The target is an immunoglobulin domain-containing protein from Neognathae.

Target sequence: MIISKAKTNGVIDQSPLSVIAQQGESINITCTLESAHEEIIFFKAHIQLEKLLHASSQKAVTISHAFANRLEFSNQEKELVITLHNLQKNDTDMYVCAAVLKNSLTMSESGTMVLVEGTVCLIRNN

Starting nanobody, numbered sequentially along the chain like the target: QVQLVESGGGLVQAGGSLRLSCAASGSIFRYARVGWYRQAPGKQRELVAAITSVGSTNYADSVKGRFTLSRDNAKNTVYLQMNSLKPEDTAVYYCNVELFEDYWGQGTQVTVSS

Predicted starting complex, target first:
């Protein structure tokens, strides 16, 4: 039975709000909930909608092919920390945490805007 | 898991107007593609209009110039303004939300009498 009246509980506090990374760097994104959760979803959603991580206590963790060996996470009762490794320019996007509790979906309102810049160019100008 | 509430259907004479609304809880419309589909008796469900998370719209040829889709992210609501209605617009209209999977409303009846 679907509980149709369940309200979204709590706010997901997501940090940082934005980050500029150099190509090849790693970043941490932290999401804090007011309450325990049953499922965690992490996705990118501005340029390209794509689920990157789906985790629950009941099922195997799913990580997208694009981040299969570049995403780590720690999932505590009220805190999710996601590390994105070896960032590339096409990883530039808005990254969003979402959580499910009692069939109620909560999403971060802010997200994290990630801009990935290229490597430093050497300029020879005498 | 996503709750979709459709409203605004009804009976209207040809040439009239209706405004359909689709609302959801949470911030899902900020990130999702939202569409309106319709199904007349004995027909397949067809796309009427859709709007992306960044506001780009797409309309079926049969409704272009008569229907306008808009989004209010603060209210988590998408509106379909239907003007110059014709009897062939009679159908059940369904809200669709596409994020990680398709979520569907229960439908709202639109009946256009001649």
């Amino acid at each position: 039975m679907i509980i149709s009246k369940a309200k979204t509980n709590g706010v997901i506090d997501q940090s940082p709000l934005s980050v500029i990374a150099q190509q090849g760097e790693s970043i941490n994104i932290t999401c804090t909930l007011e309450s325990a959760h049953e499922e965690i979803i992490f996705f990118k959603a501005h340029i390209q909608l794509e689920k990157l991580l789906h985790a629950s206590s009941q099922k195997a963790v799913t990580i997208s092919h694009a981040f299969a060996n570049r995403l780590e996470f720690s999932n505590q009762e009220k805190e999710l920390v996601i590390t994105l490794h070896n960032l590339q320019k096409n990883d530039t996007d808005m990254y969003v945490c979402a959580a499910v509790l009692k069939n109620s979906l909560t999403m971060s309102e802010s997200g994290t805007m990630v801009l990935v810049e290229g490597t430093v160019c050497l300029i020879r100008n005498n | 898991q996503v709750q979709l509430v459709e409203s605004g259907g009804g009976l209207v004479q040809a040439g009239g107007s209706l405004r359909l609304s689709c609302a959801a809880s949470g911030s899902i419309f900020r990130y999702a593609r939202v569409g309106w589909y319709r199904q007349a008796p004995g027909k397949q469900r067809e796309l009427v209009a859709a709007i992306t998370s960044v506001g780009s719209t797409n309309y079926a040829d049969s409704v272009k110039g008569r229907f306008t889709l808009s989004r209010d992210n603060a209210k988590n609501t998408v509106y379909l303004q239907m003007n110059s209605l014709k009897p062939e617009d009679t159908a059940v209209y369904y809200c669709n939300v596409e994020l990680f999977e398709d979520y569907w409303g229960q439908g709202t009846q639109v009946t256009v009498s001649s």

Every structure and binding outcome here is a computed prediction, not a measurement.

Step 1 combines three mutations in the nanobody: R30L in CDR1, S53K in CDR2 and F100R in CDR3. The starting design, which is the first template, has no reliable modelled placement on the target, so the old residues have no known partners. Predicted binding deteriorates. The variant cannot be placed either, and the loss cannot be assigned to any one mutation.

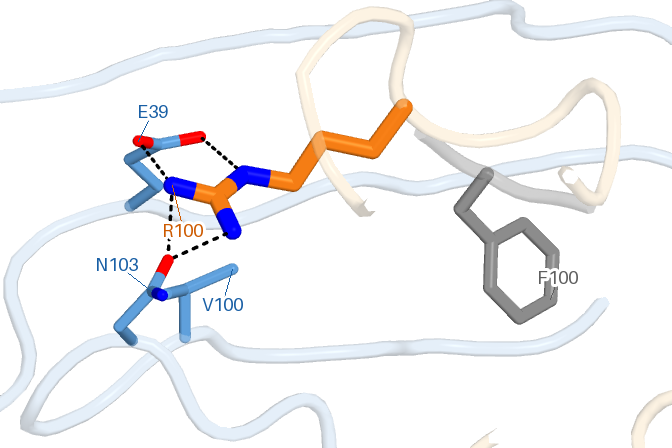
F100R near target E39, V100 and N103, with the old binder laid onto the new pose; the old side chain is gray, the new one orange and the target's residues blue. Throughout, dashed lines are the polar contacts of just the one model drawn; the text counts only contacts that most of the models share.

Step 2 makes G26H in CDR1, again with no contacts to start from. The variant should bind less tightly than the template, by prediction. Its position remains uncertain. Glycine allows backbone shapes that histidine disfavors, which might matter here.

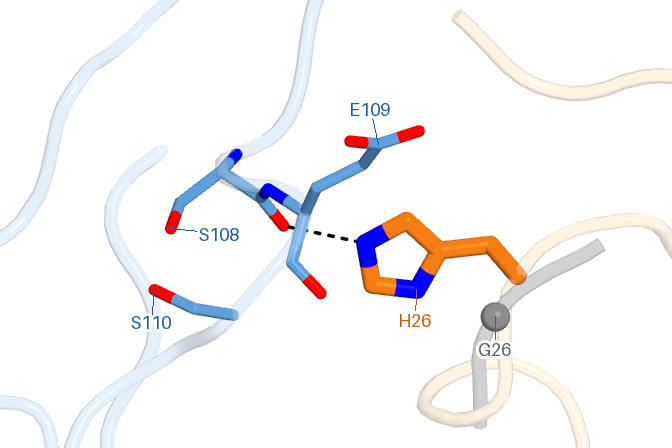
G26H near target S108, E109 and S110, with the old binder laid onto the new pose.

Step 3 shortens an acidic CDR3 residue with no assigned partner, through E98D. The model suggests that this leaves affinity about where it was. The charge is conserved, and no dependable binding mode emerges.

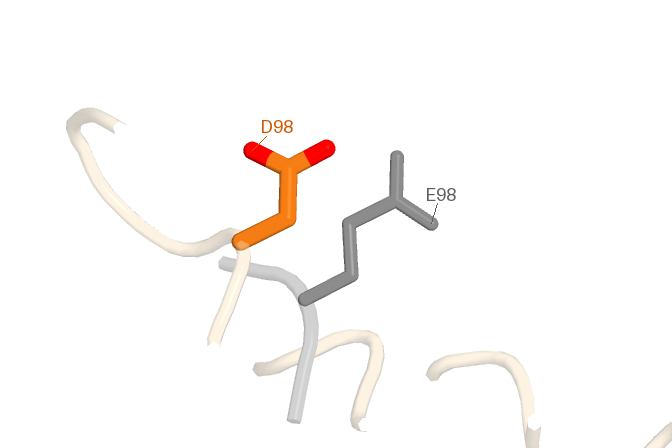
E98D, with no target residue close enough to be drawn.

Step 4 is Y31L, replacing a CDR1 aromatic ring, whose contacts are unknown, with a branched aliphatic group. The modelled complex seems more loosely bound. The nanobody still finds no definite site, so contacts cannot explain the decline.

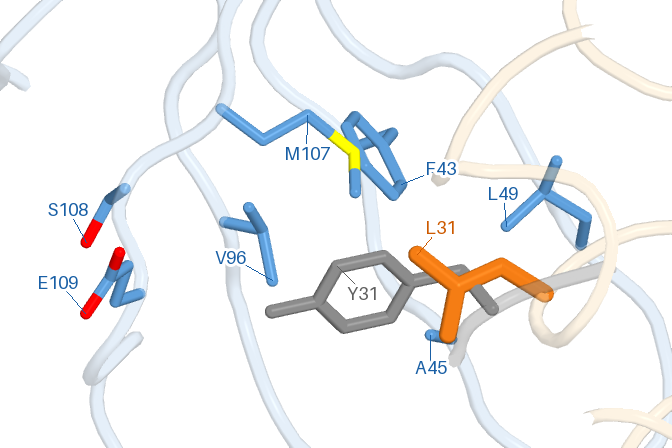
Y31L among target F43, A45, L49, V96 and M107.

Step 5 lengthens a polar CDR2 residue, also without known partners, through S53Q. The swap is expected to leave the nanobody about as good a binder as before. The longer side chain does not settle its placement.

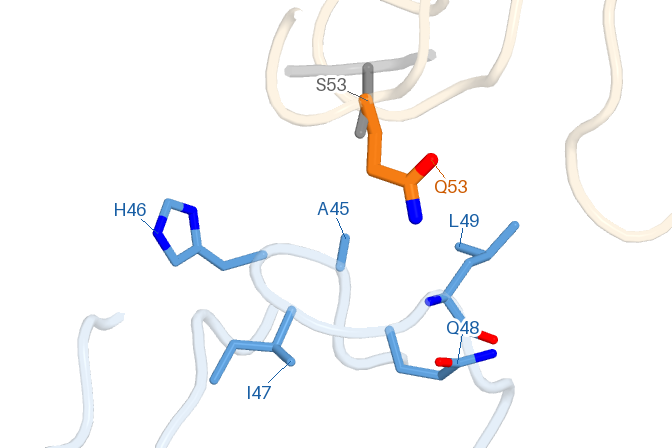
S53Q beside target residues A45 to L49.

Step 6 tries R30Y, trading a positive charge with no established contact for an aromatic ring in CDR1. Predicted binding holds roughly steady. The pose stays unresolved, and the starting design remains the template.

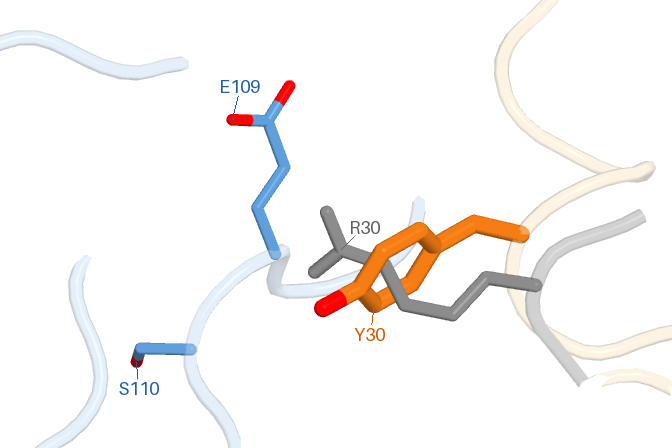
R30Y near target E109 and S110.

Step 7 enlarges the CDR1 aromatic with Y31W; the tyrosine has no defined contacts. The variant is predicted to bind far more tightly, and it becomes the template. A credible pose now appears. W31 lies against target F43, A45, M94, V96, M107 and S110, and hydrogen-bonds to the backbone of target S108. This largely hydrophobic patch is formed mostly by strands. The indole probably suits it by offering both a broad nonpolar face and an NH that can donate a hydrogen bond.

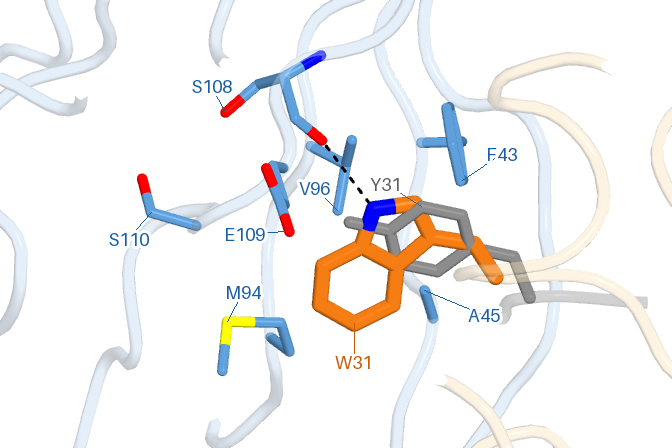
Y31W among target F43, A45, M94, V96 and S108.

Step 8 makes I28Y in CDR1, where the isoleucine only grazes target M107. The model suggests that affinity ends up lower than before. Y28 actually makes fuller contact with that methionine, so the contacts do not account for the loss. The template keeps I28.

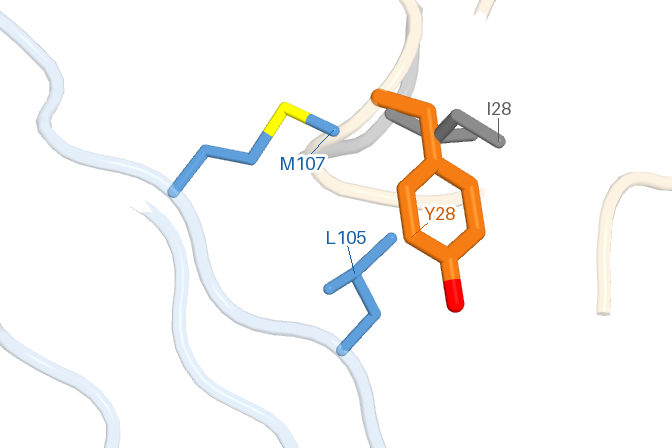
I28Y beside target L105 and M107.

Step 9 combines W31I, V54Q and F100V. In the template, W31 fills the hydrophobic patch, V54 in CDR2 rests on target H46, and F100 in CDR3 meets target I41, F43 and K51. The modelled complex seems far more loosely bound. The nanobody no longer has a dependable pose. Losing two aromatic side chains at once is a plausible cause, though the three mutations are not separated.

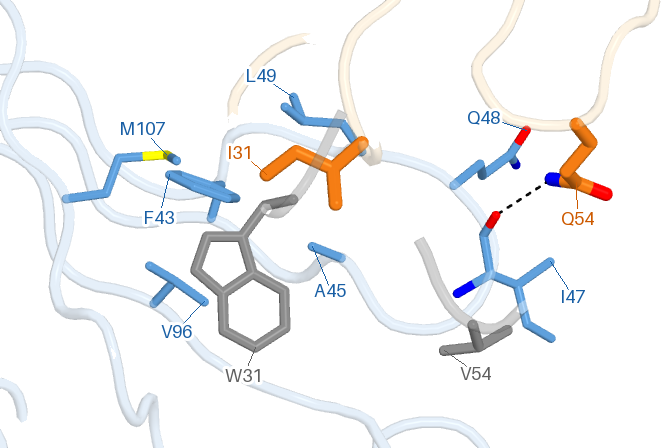
W31I and V54Q near target F43, A45, I47, Q48, L49 and V96.

Step 10 makes F100S alone, removing the ring that lies on target I41, F43 and K51. The swap is expected to leave a weaker binder. S100 holds no lasting contact, and the pose shifts. Binder S27, L99 and Y103 pick up target E109, I41 and E39 respectively, while CDR2 lets go of target A45 and H46. The new contacts apparently cannot replace an aromatic ring on this strand surface.

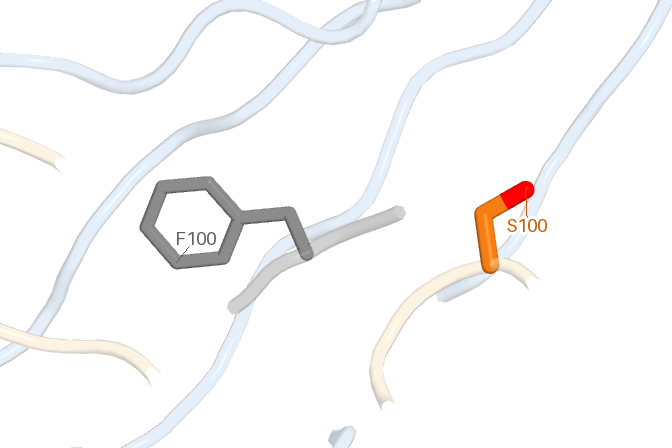
F100S, with the old binder laid onto the new pose and no target residue close enough to be drawn.

Step 11 is S27R in CDR1, where the serine brushes target L105, T106 and M107. Predicted binding improves, and R27 enters the template. Its side chain forms a salt bridge with target E109, while its backbone hydrogen-bonds to target T106 and to the backbone of M107. The pose shifts, bringing binder Q1, V2 and I28 onto target L105. Binder S53 and V54 lose target A45 and H46, and L99 leaves target F43. Charge pairing and a closer fit along the target's strand likely outweigh these losses.

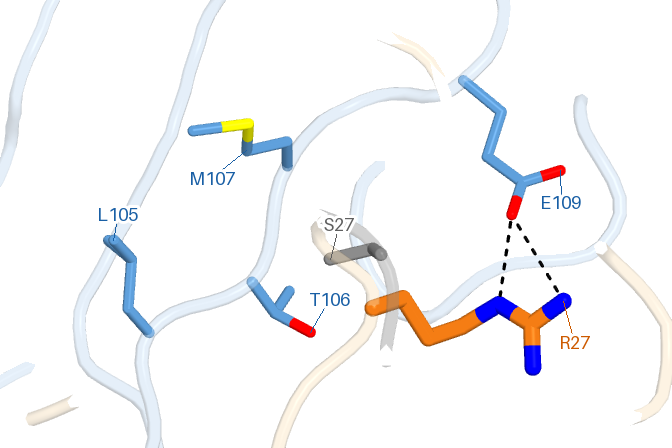
S27R beside target L105, T106, M107 and E109.

Step 12 combines R27N, S53N and F100W. Beforehand, R27 holds the salt bridge and backbone bonds just described, S53 has no persistent partner, and F100 touches target I41, F43, L49, K51 and M107. The variant should bind more tightly in the model, and all three mutations are carried forward.

N27 rests on target M107 and hydrogen-bonds to its backbone and to target E109. Binder R30 now supplies the salt bridge to that glutamate. W100 covers target I41, F43, K51 and L105, while N53 stays out of steady contact. Binder I28 also gains target M107, and W31 reaches target G111. The larger ring and the rearranged polar bonds may both help, but no single mutation can be credited.

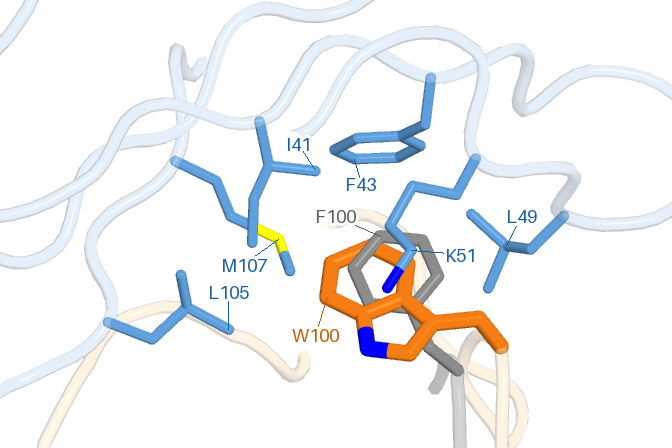
F100W among target I41, F43, L49, K51, L105 and M107.

Step 13 makes W31Q, at the residue that spans the patch from target F43 to G111 and bonds to the S108 backbone. The model suggests that affinity falls far below the template's. No trustworthy pose survives. Glutamine can also donate a hydrogen bond, so the likely deficit is the large nonpolar ring.

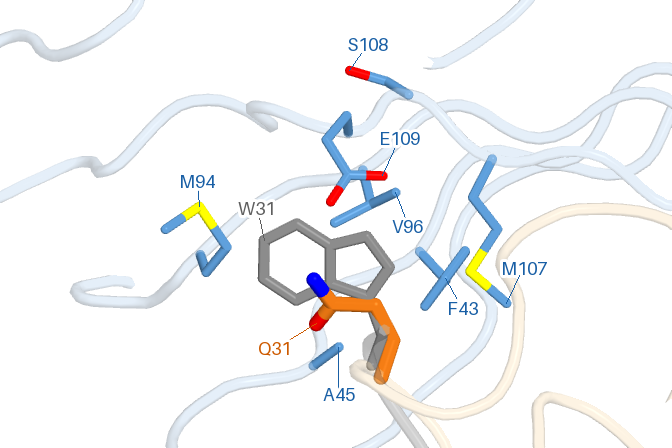
W31Q among target F43, A45, M94, V96, M107 and S108.

Step 14 makes W100L, replacing the indole that covers target I41, F43, K51 and L105. The modelled complex seems much more loosely bound. L100 keeps target I41 and F43 and touches L49, but loses K51 and L105. Together with the serine result, this suggests that the site wants a broad aromatic face, and that hydrophobicity alone is not enough.

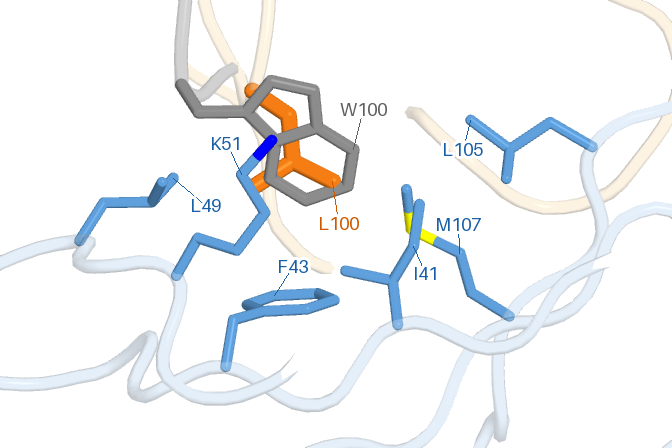
W100L among target I41, F43, L49, K51 and L105.

Step 15 combines G26N, W31M and A32M in CDR1. G26 lightly contacts target S104 and L105, W31 occupies its patch, and A32 has no regular partner. These swaps are expected to leave a far weaker binder. The model cannot place it with any assurance. Flexible methionine may be a poor substitute for the rigid indole, although the other two mutations could contribute.

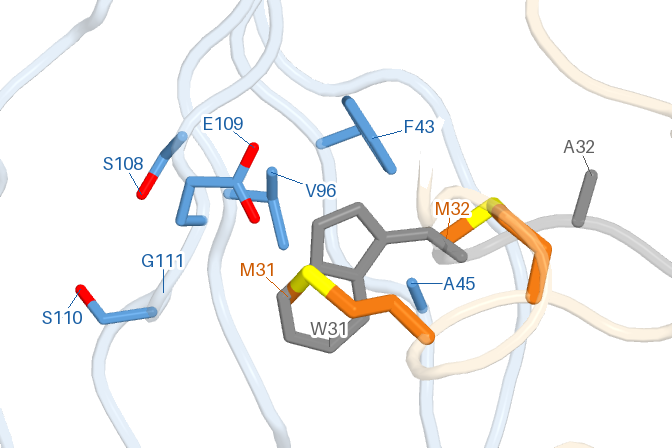
W31M and A32M near target F43, A45, V96 and S108 to G111.

Step 16 restores the original serine with N27S. The asparagine engages both target M107 and E109. Predicted binding deteriorates. S27 still touches and hydrogen-bonds to target E109, but the M107 contacts disappear, as does binder R30's salt bridge. Serine is probably too short to hold both target residues as arginine and asparagine do.

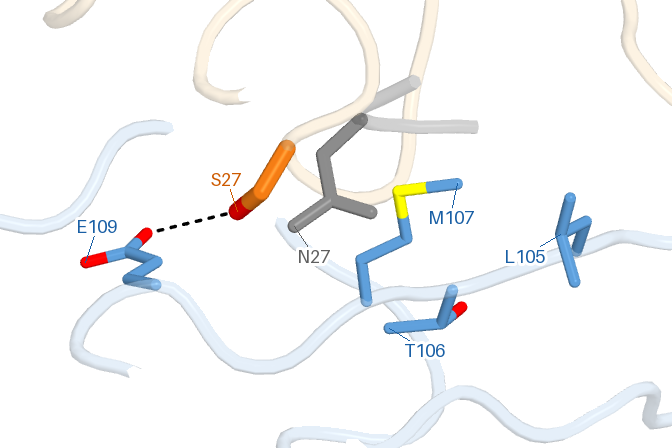
N27S beside target L105, T106, M107 and E109.

Step 17 combines N27S, I28V and W31Y, each a smaller residue. N27 links target M107 and E109, I28 leans on target L105 and M107, and W31 fills the hydrophobic patch. The variant is predicted to bind far less tightly. S27 and V28 only skim the target. Y31 keeps part of the patch and bonds to the backbone of target S108 and E109, but misses M94, S110 and G111. Binder V2 loses target L105, and R30 loses its salt bridge. The drop exceeds that of N27S alone, suggesting that several losses accumulate.

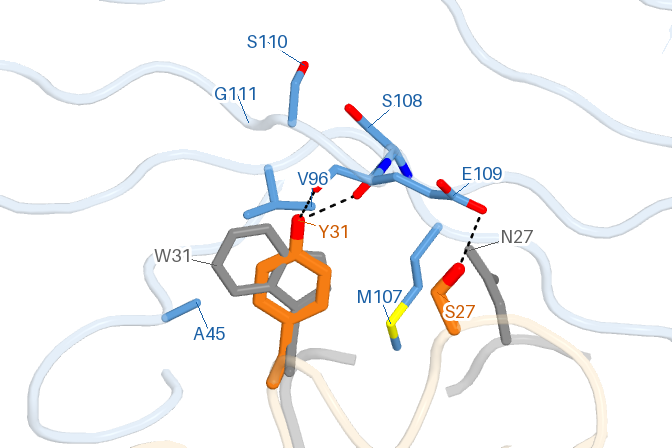
W31Y and N27S near target A45, V96 and M107 to G111.

Step 18 makes W31Y by itself, where the tryptophan's reach includes target M94, S110 and G111. The model suggests that this leaves affinity lower than before. Y31 loses those three residues but retains target F43, A45, V96 and M107, and hydrogen-bonds to the backbone of S108 and E109. Binder G26 gains a backbone bond with target M107, while N27 trades its hydrogen bond to target E109 for simple contact. Tyrosine can sustain a pose in this template, as it does not in the starting design, but its smaller ring apparently covers too little of the patch.

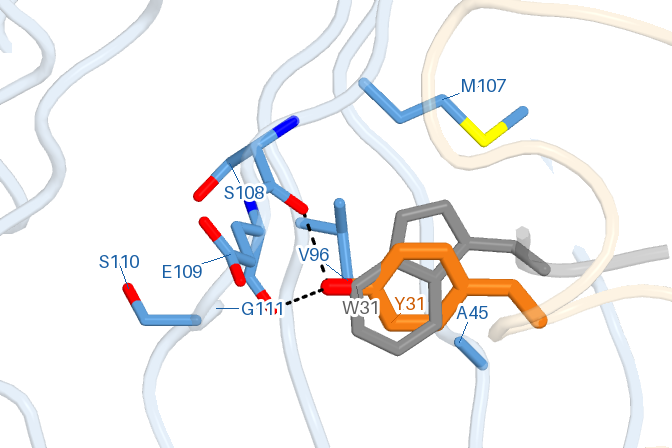
W31Y near target A45, V96 and M107 to G111.

Step 19 makes V54L in CDR2, where the valine no longer has a consistent target contact. The modelled complex seems about as tightly bound, and the template stays. L54 finds no partner either. Binder N27's hydrogen bond and R30's salt bridge to target E109 drop out without a clear penalty, which cautions against giving these bonds much weight.

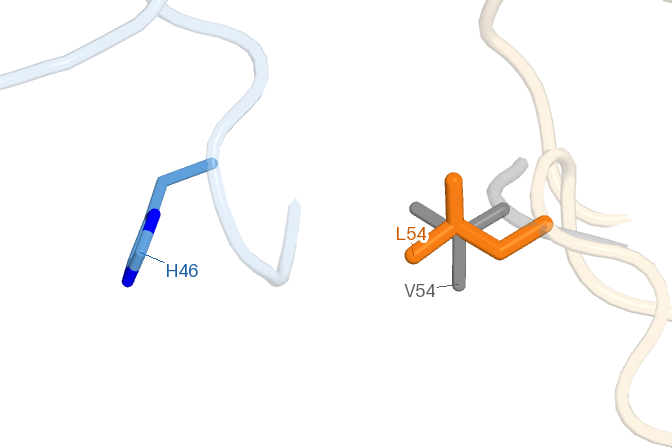
V54L near target H46.

The best design is the one from step 12, which differs from the start by S27N, Y31W, S53N and F100W. It is predicted to bind far better than the starting nanobody, with moderate confidence in the modelled interface.

Final sequence: QVQLVESGGGLVQAGGSLRLSCAASGNIFRWARVGWYRQAPGKQRELVAAITNVGSTNYADSVKGRFTLSRDNAKNTVYLQMNSLKPEDTAVYYCNVELWEDYWGQGTQVTVSS

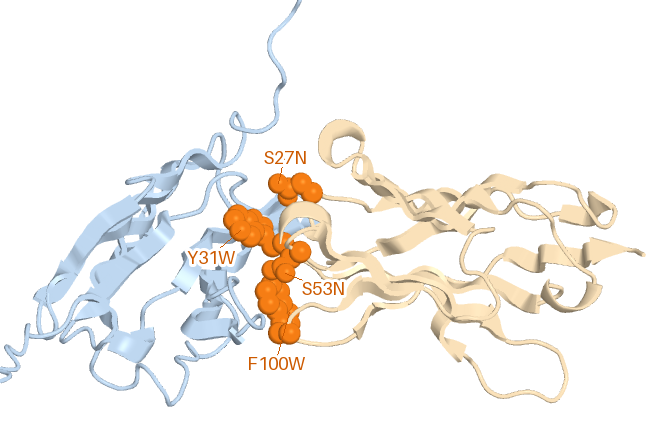
The whole final complex, with the target pale blue, the binder pale orange and the side chains that differ from the start as orange spheres.

The predictions favor two large aromatic side chains on the target's hydrophobic strand surface. Binder position 31 has the strongest evidence: tryptophan covers the patch around target F43, A45, M94, V96 and M107 and bonds to the S108 backbone. Tyrosine is a weaker substitute, and no variant with a nonaromatic residue there has a reliable pose. Position 100 needs an aromatic ring over target I41, F43 and K51. The best design uses tryptophan, though its advantage over phenylalanine is not isolated.

Around these anchors, the predictions favor a polar residue longer than serine at position 27, such as asparagine or arginine, able to engage target M107 and E109. Binder V2, I28 and L99 add nonpolar contact, the first with target L105, the second with L105 and M107, and the third with L49 and M107. Backbone hydrogen bonds from Q1 and S25 reach target L105 and S104. R30 pairs with target E109, though that salt bridge may be dispensable, and CDR2 positions 53 and 54 contribute little direct contact. The changes to avoid are shrinking either aromatic anchor, returning position 27 to serine, and putting tyrosine at position 28.